# Swapping antibody residues against a DRTGG domain

The target is a DRTGG domain-containing protein from Erysipelotrichaceae.

Target sequence: MKLKQLLQLIDGTALTPYDENQEFNYVFASDLMSDVLALVQKDSDQTVLVTGLCNAQSLRTADMLDIGTVLYVRDKHVSDEDLQLAESMGLTLLATRCTMYETCGLLYGHGLKPVEKA

Starting antibody Fv, numbered sequentially along each chain: VH: EVQLVESGGGLVQPGGSLRLSCAASGFTNKGESMNWVRQAPGKGLEWVSYISRHGKRIYYADSVKGRFTISRDNAKNSLYLQMNSLRAEDTAVYYCARFEIGLIGNFLYRAIEYWGQGTLVTVSS VL: DIVMTQSPLSLPVTPGEPASISCRSSQSLLLSDGYYSLDWYLQKPGQSPQLLIYLASERASGVPDRFSGSGSGTDFTLKISRVEAEDVGVYYCMQDLVRTTFGQGTRLEIK

Computed backbone of the complex, before any changes:
């Protein structure tokens, strides 16, 4: 699924510069960064991290695990400091007003898969 | 036991090229982010380059941009540094260095926990 | 880039006495939750660097408790409560907030 298609599907917005042709095959959704570490073991460059944890913690976790794209649910506000941090890390930030369950349902129902087991 | 072993250093003339290798063994997670760090004789540590787990994020020190290329082959557990247009100031011991990710509660952190023995590059006429 | 400035650059110490090394960054190293991206390394003579302290104050595995780190913001300190002969080497601070940079090093010597 291309980023442009993903944004249309979830009625989302890009908060940072983005490549609308960036492709994704996987989604991992969690507010626990310890679970992201434990379960996103491979293909993190093709994975969208879906989270309600809207702060520098989720950005730094994505950066360390080579997850290039973070999607914030429930229309969370991202501070200017966190937007600058994301840009310095080369991260793509997206937002949707959808809830976590709605977002996951839409993405799963249109072909994005759970992260693969190691 | 975990090991990082650099190779490919040697004597080269200014303007020449070398390719450094770093072989990783014994690590449970083979895809962690890696660095090259150098140390000129009698001098301090200088970070040279970084490559992420999957090679999607690559950074260079300004002193080497355009001349050095970092790469990795995760199937071979290997890290590489292609050094072109070498200068006298590139004379140094080159270390490969591996980040490890740790956890305090829900806070992830990383630190360079593993270093190779280094390989000497001498750039001289 | 974030500039890391160490002092002193040379530190002669009598065995059994305390030692203190300062590191200052050109900008705050604050991560989230009150943690700082400031690590300390020791390079013993003829060896590769080894991690001593991470997140400004956390001792790495196997590091003796006579080593301690502290500080916040831009000002950080490594302390050795009682220097031993095996502590000889060069100490480096490092930040990994924005592209890794090292301090210049502090050479600790027994006098």

Every structure here was computed, and every effect on binding comes from a model's assessment of the predicted interface, not from measurement.

## CDR-H2 and CDR-H3

The first variant combined VH K56N and L108V. K56 had formed a salt bridge with the target's D45 and rested against D66, while L108 touched the target's M33, L37 and T61. Predicted affinity was about the same, so the starting design stayed. N56 kept only the D66 contact. V108 kept M33 and made a backbone hydrogen bond to Q57, and VH Y59 reached the target's M89. These gains may have offset the losses.

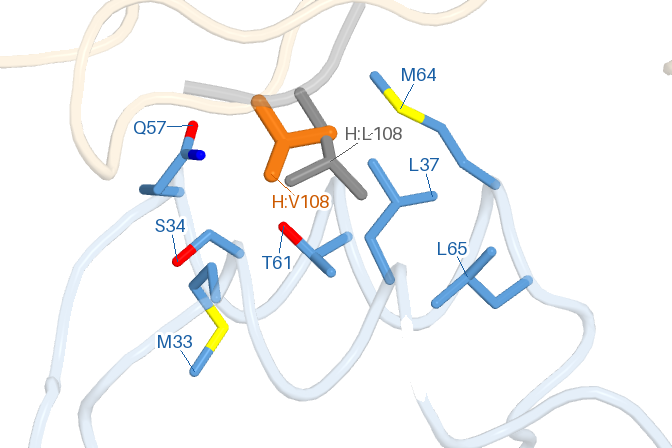
VH L108V near M33, L37, Q57 and T61, with the old side chain in gray, the new one in orange and target residues in blue. Dashes in these pictures mark polar contacts in a single prediction; only those that persist from model to model count as bonds in the text.

Next came VH R53Q, K56R and L103S. R53 had leaned on the target's L65, K56 on D45 and D66, and L103 on S34 and L37. Predicted affinity increased, making this the best design so far. Q53 hydrogen-bonded to the target's D66 and the backbone of Q41, while S103 only grazed L37. R56 traded the D45 salt bridge for bridges to D63 and D66, touched G68 and bonded to the backbone of M89 and G90. Arginine's broad, charged tip can serve several oxygen atoms at once, which plausibly helped, though the three swaps were not tested separately.

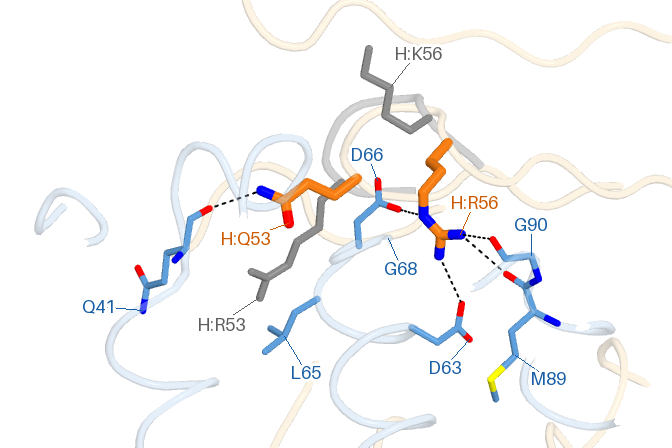
VH K56R and R53Q with the target's Q41, D63, L65, D66, M89 and G90.

## Around the target's M33 and S34

VH N106D was tried alone. N106 had hydrogen-bonded to the backbone of the target's D31, M33 and S34, touched L32 and M33, and bonded to Q57 through its own backbone. Predicted affinity held level, and the swap was not kept. D106 lost the D31 bond but added bonds to S34 and Q57. Aspartate resembles asparagine in shape but can only accept hydrogen bonds through its side chain, so this looks like an even trade.

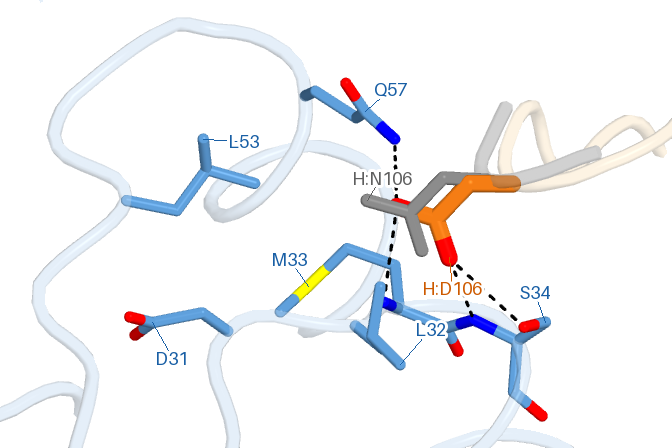
VH N106D beside the target's D31, L32, M33, S34 and Q57.

Another variant paired VH N106D, in that same network, with VL L30F, where the leucine had only brushed the target's R60. It scored alongside the best design so far and was set aside. D106 held on to L32, M33 and S34 but made no bond to Q57. F30 found no consistent partner, so its ring apparently added nothing.

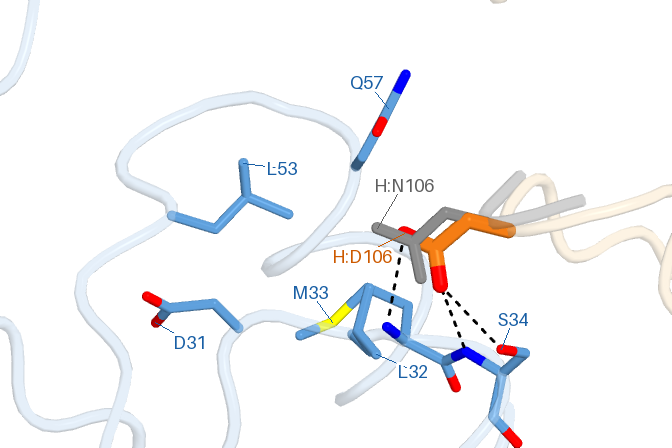
VH N106D with target residues D31 to S34 and Q57.

VH N106D was then combined with VH H54T. H54 had hydrogen-bonded to the target's S44, lain against D45 and D66, and bonded to D66 through its backbone. Predicted affinity did not appreciably change, and neither swap was adopted. T54 exchanged the S44 bond for another to D66, while D106 behaved as it had alone. VH R56 lost its D63 salt bridge and VH Q53 shifted from Q41 toward L65, suggesting that this loop can absorb some rearrangement.

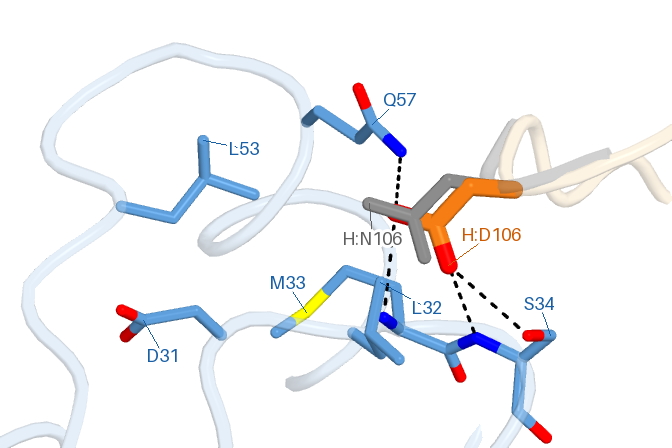
VH N106D and the target's L32, M33, S34, L53 and Q57.

## The face around the target's D63 and M64

VH R110T shortened a side chain that had rested on the target's M64. Predicted affinity fell steeply, so arginine stayed. T110 still touched M64 and even hydrogen-bonded to R60, but the antibody shifted on the target. VH S52 lost its packing against D66, and VH H54 lost S44 and D45. The long, positive side chain may help set the binding orientation, a role its one contact would not reveal.

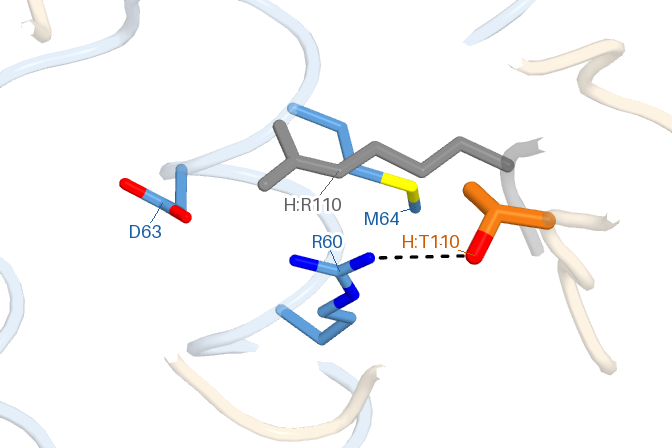
VH R110T near the target's R60, D63 and M64.

The next variant carried VH I101K and F107A. I101 had nestled against the target's L37, M64 and L65, whereas F107 made only glancing contact with Q57. It scored below the best design so far and was dropped. K101 reached the same three residues, and A107 had no steady partner. VH R56 lost both salt bridges, although VH R57 gained one to D66. A charge on this hydrophobic patch is probably costly, but removing the phenylalanine could also have unsettled the loop.

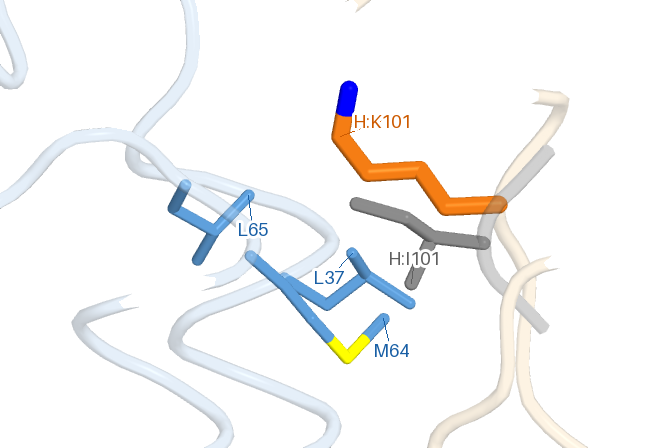
VH I101K against the target's L37, M64 and L65.

VH R57D, I101L and G105D were made together. R57 had formed a salt bridge with the target's D63, touched M89 and bonded to its backbone. I101 sat on the hydrophobic patch, and G105 skimmed S34. Predicted affinity was far lower, and all three were discarded. D57 now faced the like charges of D63 and D66. L101 preserved the patch contacts, D105 found no lasting partner, and VH N106 lost its D31 bond. Repulsion at position 57 is the likeliest cause, though it was not isolated.

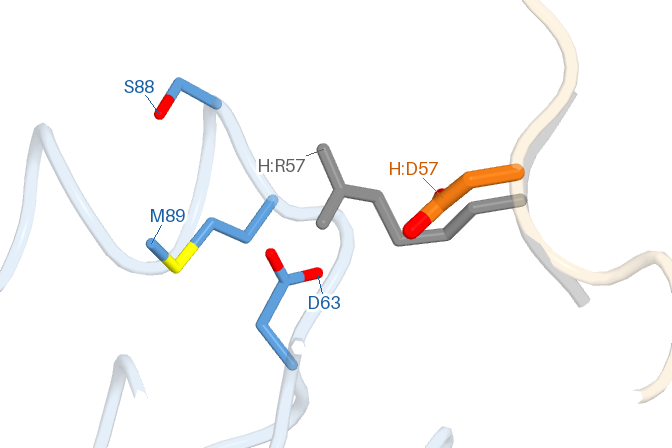
VH R57D beside the target's D63, S88 and M89.

Then came VH Q53R, R56L and N106D. Q53 had bonded to the target's Q41 and D66, R56 had bridged D63 and D66, and N106 lay along D31 to S34. Predicted affinity decreased, leaving the best design so far in place. R53 touched only L65. L56 kept packing and a backbone bond at D66 but could form no salt bridge, and VH I101 lost L65. D106 held most of its usual contacts and had been neutral alone, so the two CDR-H2 swaps were probably responsible.

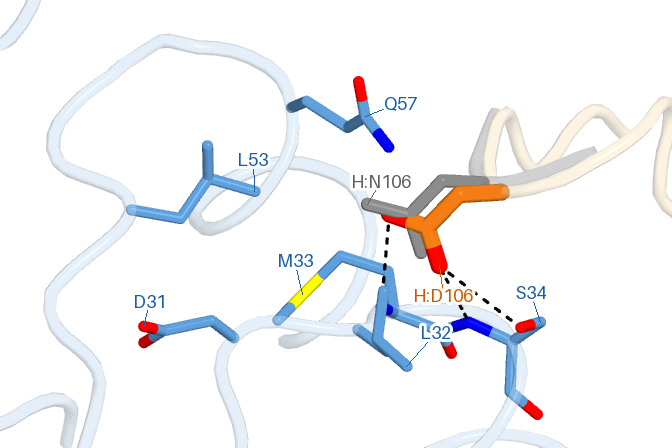
VH N106D next to the target's D31, M33, S34 and Q57.

VH R110K again altered the residue lying on the target's M64. The variant was about level in predicted affinity and was not carried forward. K110 kept that contact. Lysine shares the length and positive charge that threonine lacked, so one or both may be what this position needs.

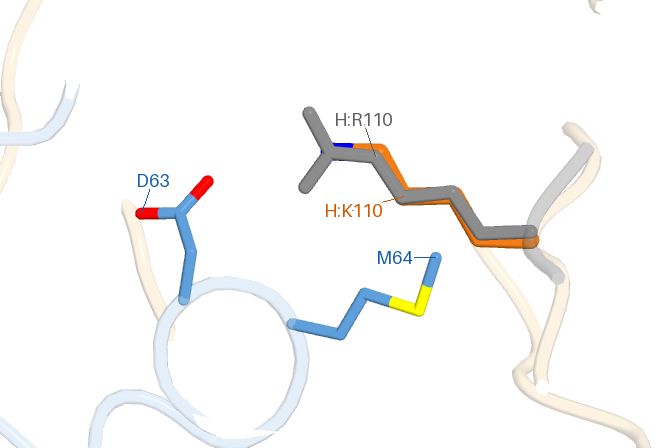
VH R110K with the target's D63 and M64.

## CDR-H3 and the neighboring CDR-L1

VL L30Y was tested with VH N106D. L30 had lain at the fringe of the target's R60, and N106 along D31 to S34. Predicted affinity was essentially unchanged, so neither was retained. D106 repeated its bonds to M33, S34 and Q57, while VH Q53 lost its Q41 bond. Like phenylalanine before it, Y30 made no stable contact, suggesting that this position offers an aromatic ring little to grip.

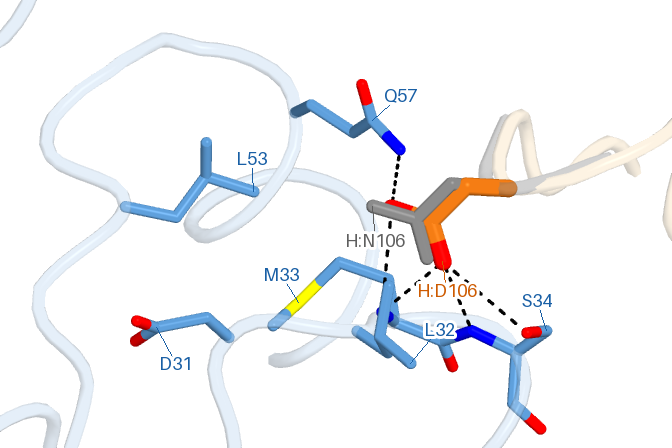
VH N106D among the target's L32, M33, S34 and Q57.

VH G102R placed a long, charged side chain where glycine had lightly touched the target's L37. This variant scored above the best design so far and replaced it. R102 still only grazed L37, so the contacts do not explain the gain. A less flexible loop or general attraction to nearby acidic residues could contribute, but both are guesses.

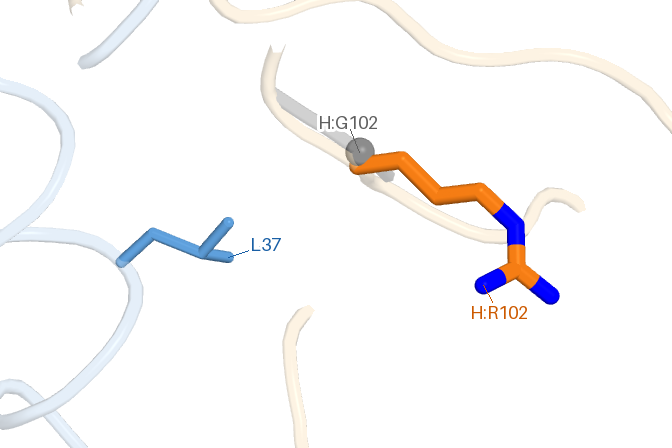
VH G102R near the target's L37.

With R102 in place, VH N106D was paired with L108V. N106 still bonded along the target's D31 to S34, and L108 touched M33, L37 and T61. Predicted affinity was higher, and both swaps were kept. D106 again traded D31 for extra bonds to S34 and Q57. V108 retained all three of leucine's partners and added M64, so the shorter, branched side chain may have fitted more snugly. Both swaps had appeared in neutral variants earlier, and the gain could depend on their pairing or on the changed background.

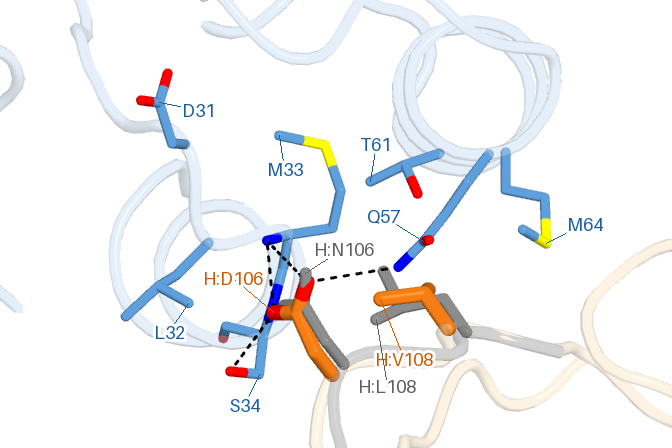
VH N106D and L108V with the target's M33, S34, L37, Q57, T61 and M64.

VH V108L and R110Y changed two residues that both touched the target's M64, with V108 also meeting M33, L37 and T61. Predicted affinity dropped sharply, and the variant was rejected. The antibody could not be placed reliably on the target, so no new contacts can be described. Leucine had been tolerated at 108 before, which casts suspicion on the bulky, uncharged tyrosine, although the pair was not separated.

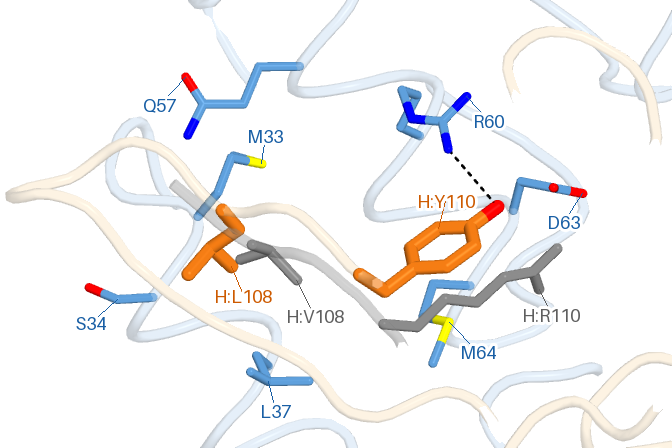
VH V108L and R110Y near the target's M33, L37, R60, D63 and M64.

## The whole interface

The best design overall carried VH R53Q, K56R, G102R, L103S, N106D and L108V, with VL unchanged. Its predicted affinity was far higher than that of the start, and its interface was modelled with confidence.

Final design: VH: EVQLVESGGGLVQPGGSLRLSCAASGFTNKGESMNWVRQAPGKGLEWVSYISQHGRRIYYADSVKGRFTISRDNAKNSLYLQMNSLRAEDTAVYYCARFEIRSIGDFVYRAIEYWGQGTLVTVSS VL: DIVMTQSPLSLPVTPGEPASISCRSSQSLLLSDGYYSLDWYLQKPGQSPQLLIYLASERASGVPDRFSGSGSGTDFTLKISRVEAEDVGVYYCMQDLVRTTFGQGTRLEIK

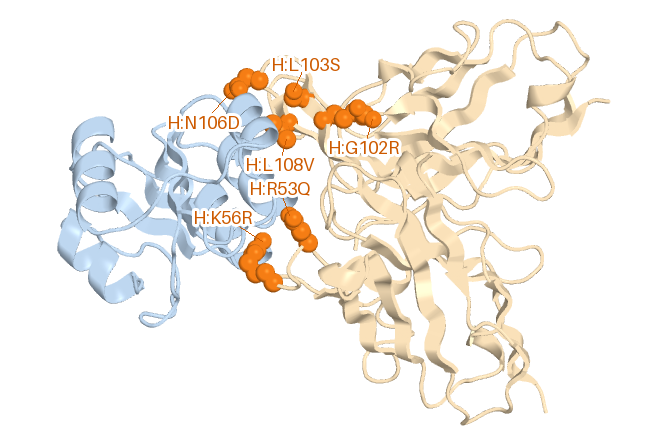
The final complex, with the target in pale blue, the binder in pale orange and side chains that differ from the start as orange spheres.

The predictions favor a binder that meets the target's acidic D63 and D66 with arginines at VH 56 and 57, which also reach the backbone around M89. Polar residues at VH 52 to 54 add hydrogen bonds to D66. The target's patch of M33, L37, T61, M64 and L65 suits branched, hydrophobic side chains, here VH I101 and V108.

At VH 106, asparagine or aspartate can hydrogen-bond along the target's M33 and S34, and aspartate with V108 was the preferred pairing. VH 110 favors a long, positive residue, either arginine or lysine. Arginine also beat glycine at VH 102, without a clear contact to explain it.

The predictions argue against threonine at VH 110. With less certainty, because the swaps came in groups, they also disfavor tyrosine there, an acid at VH 57, leucine at VH 56 and lysine at VH 101. Aromatic rings at VL 30 brought no predicted benefit.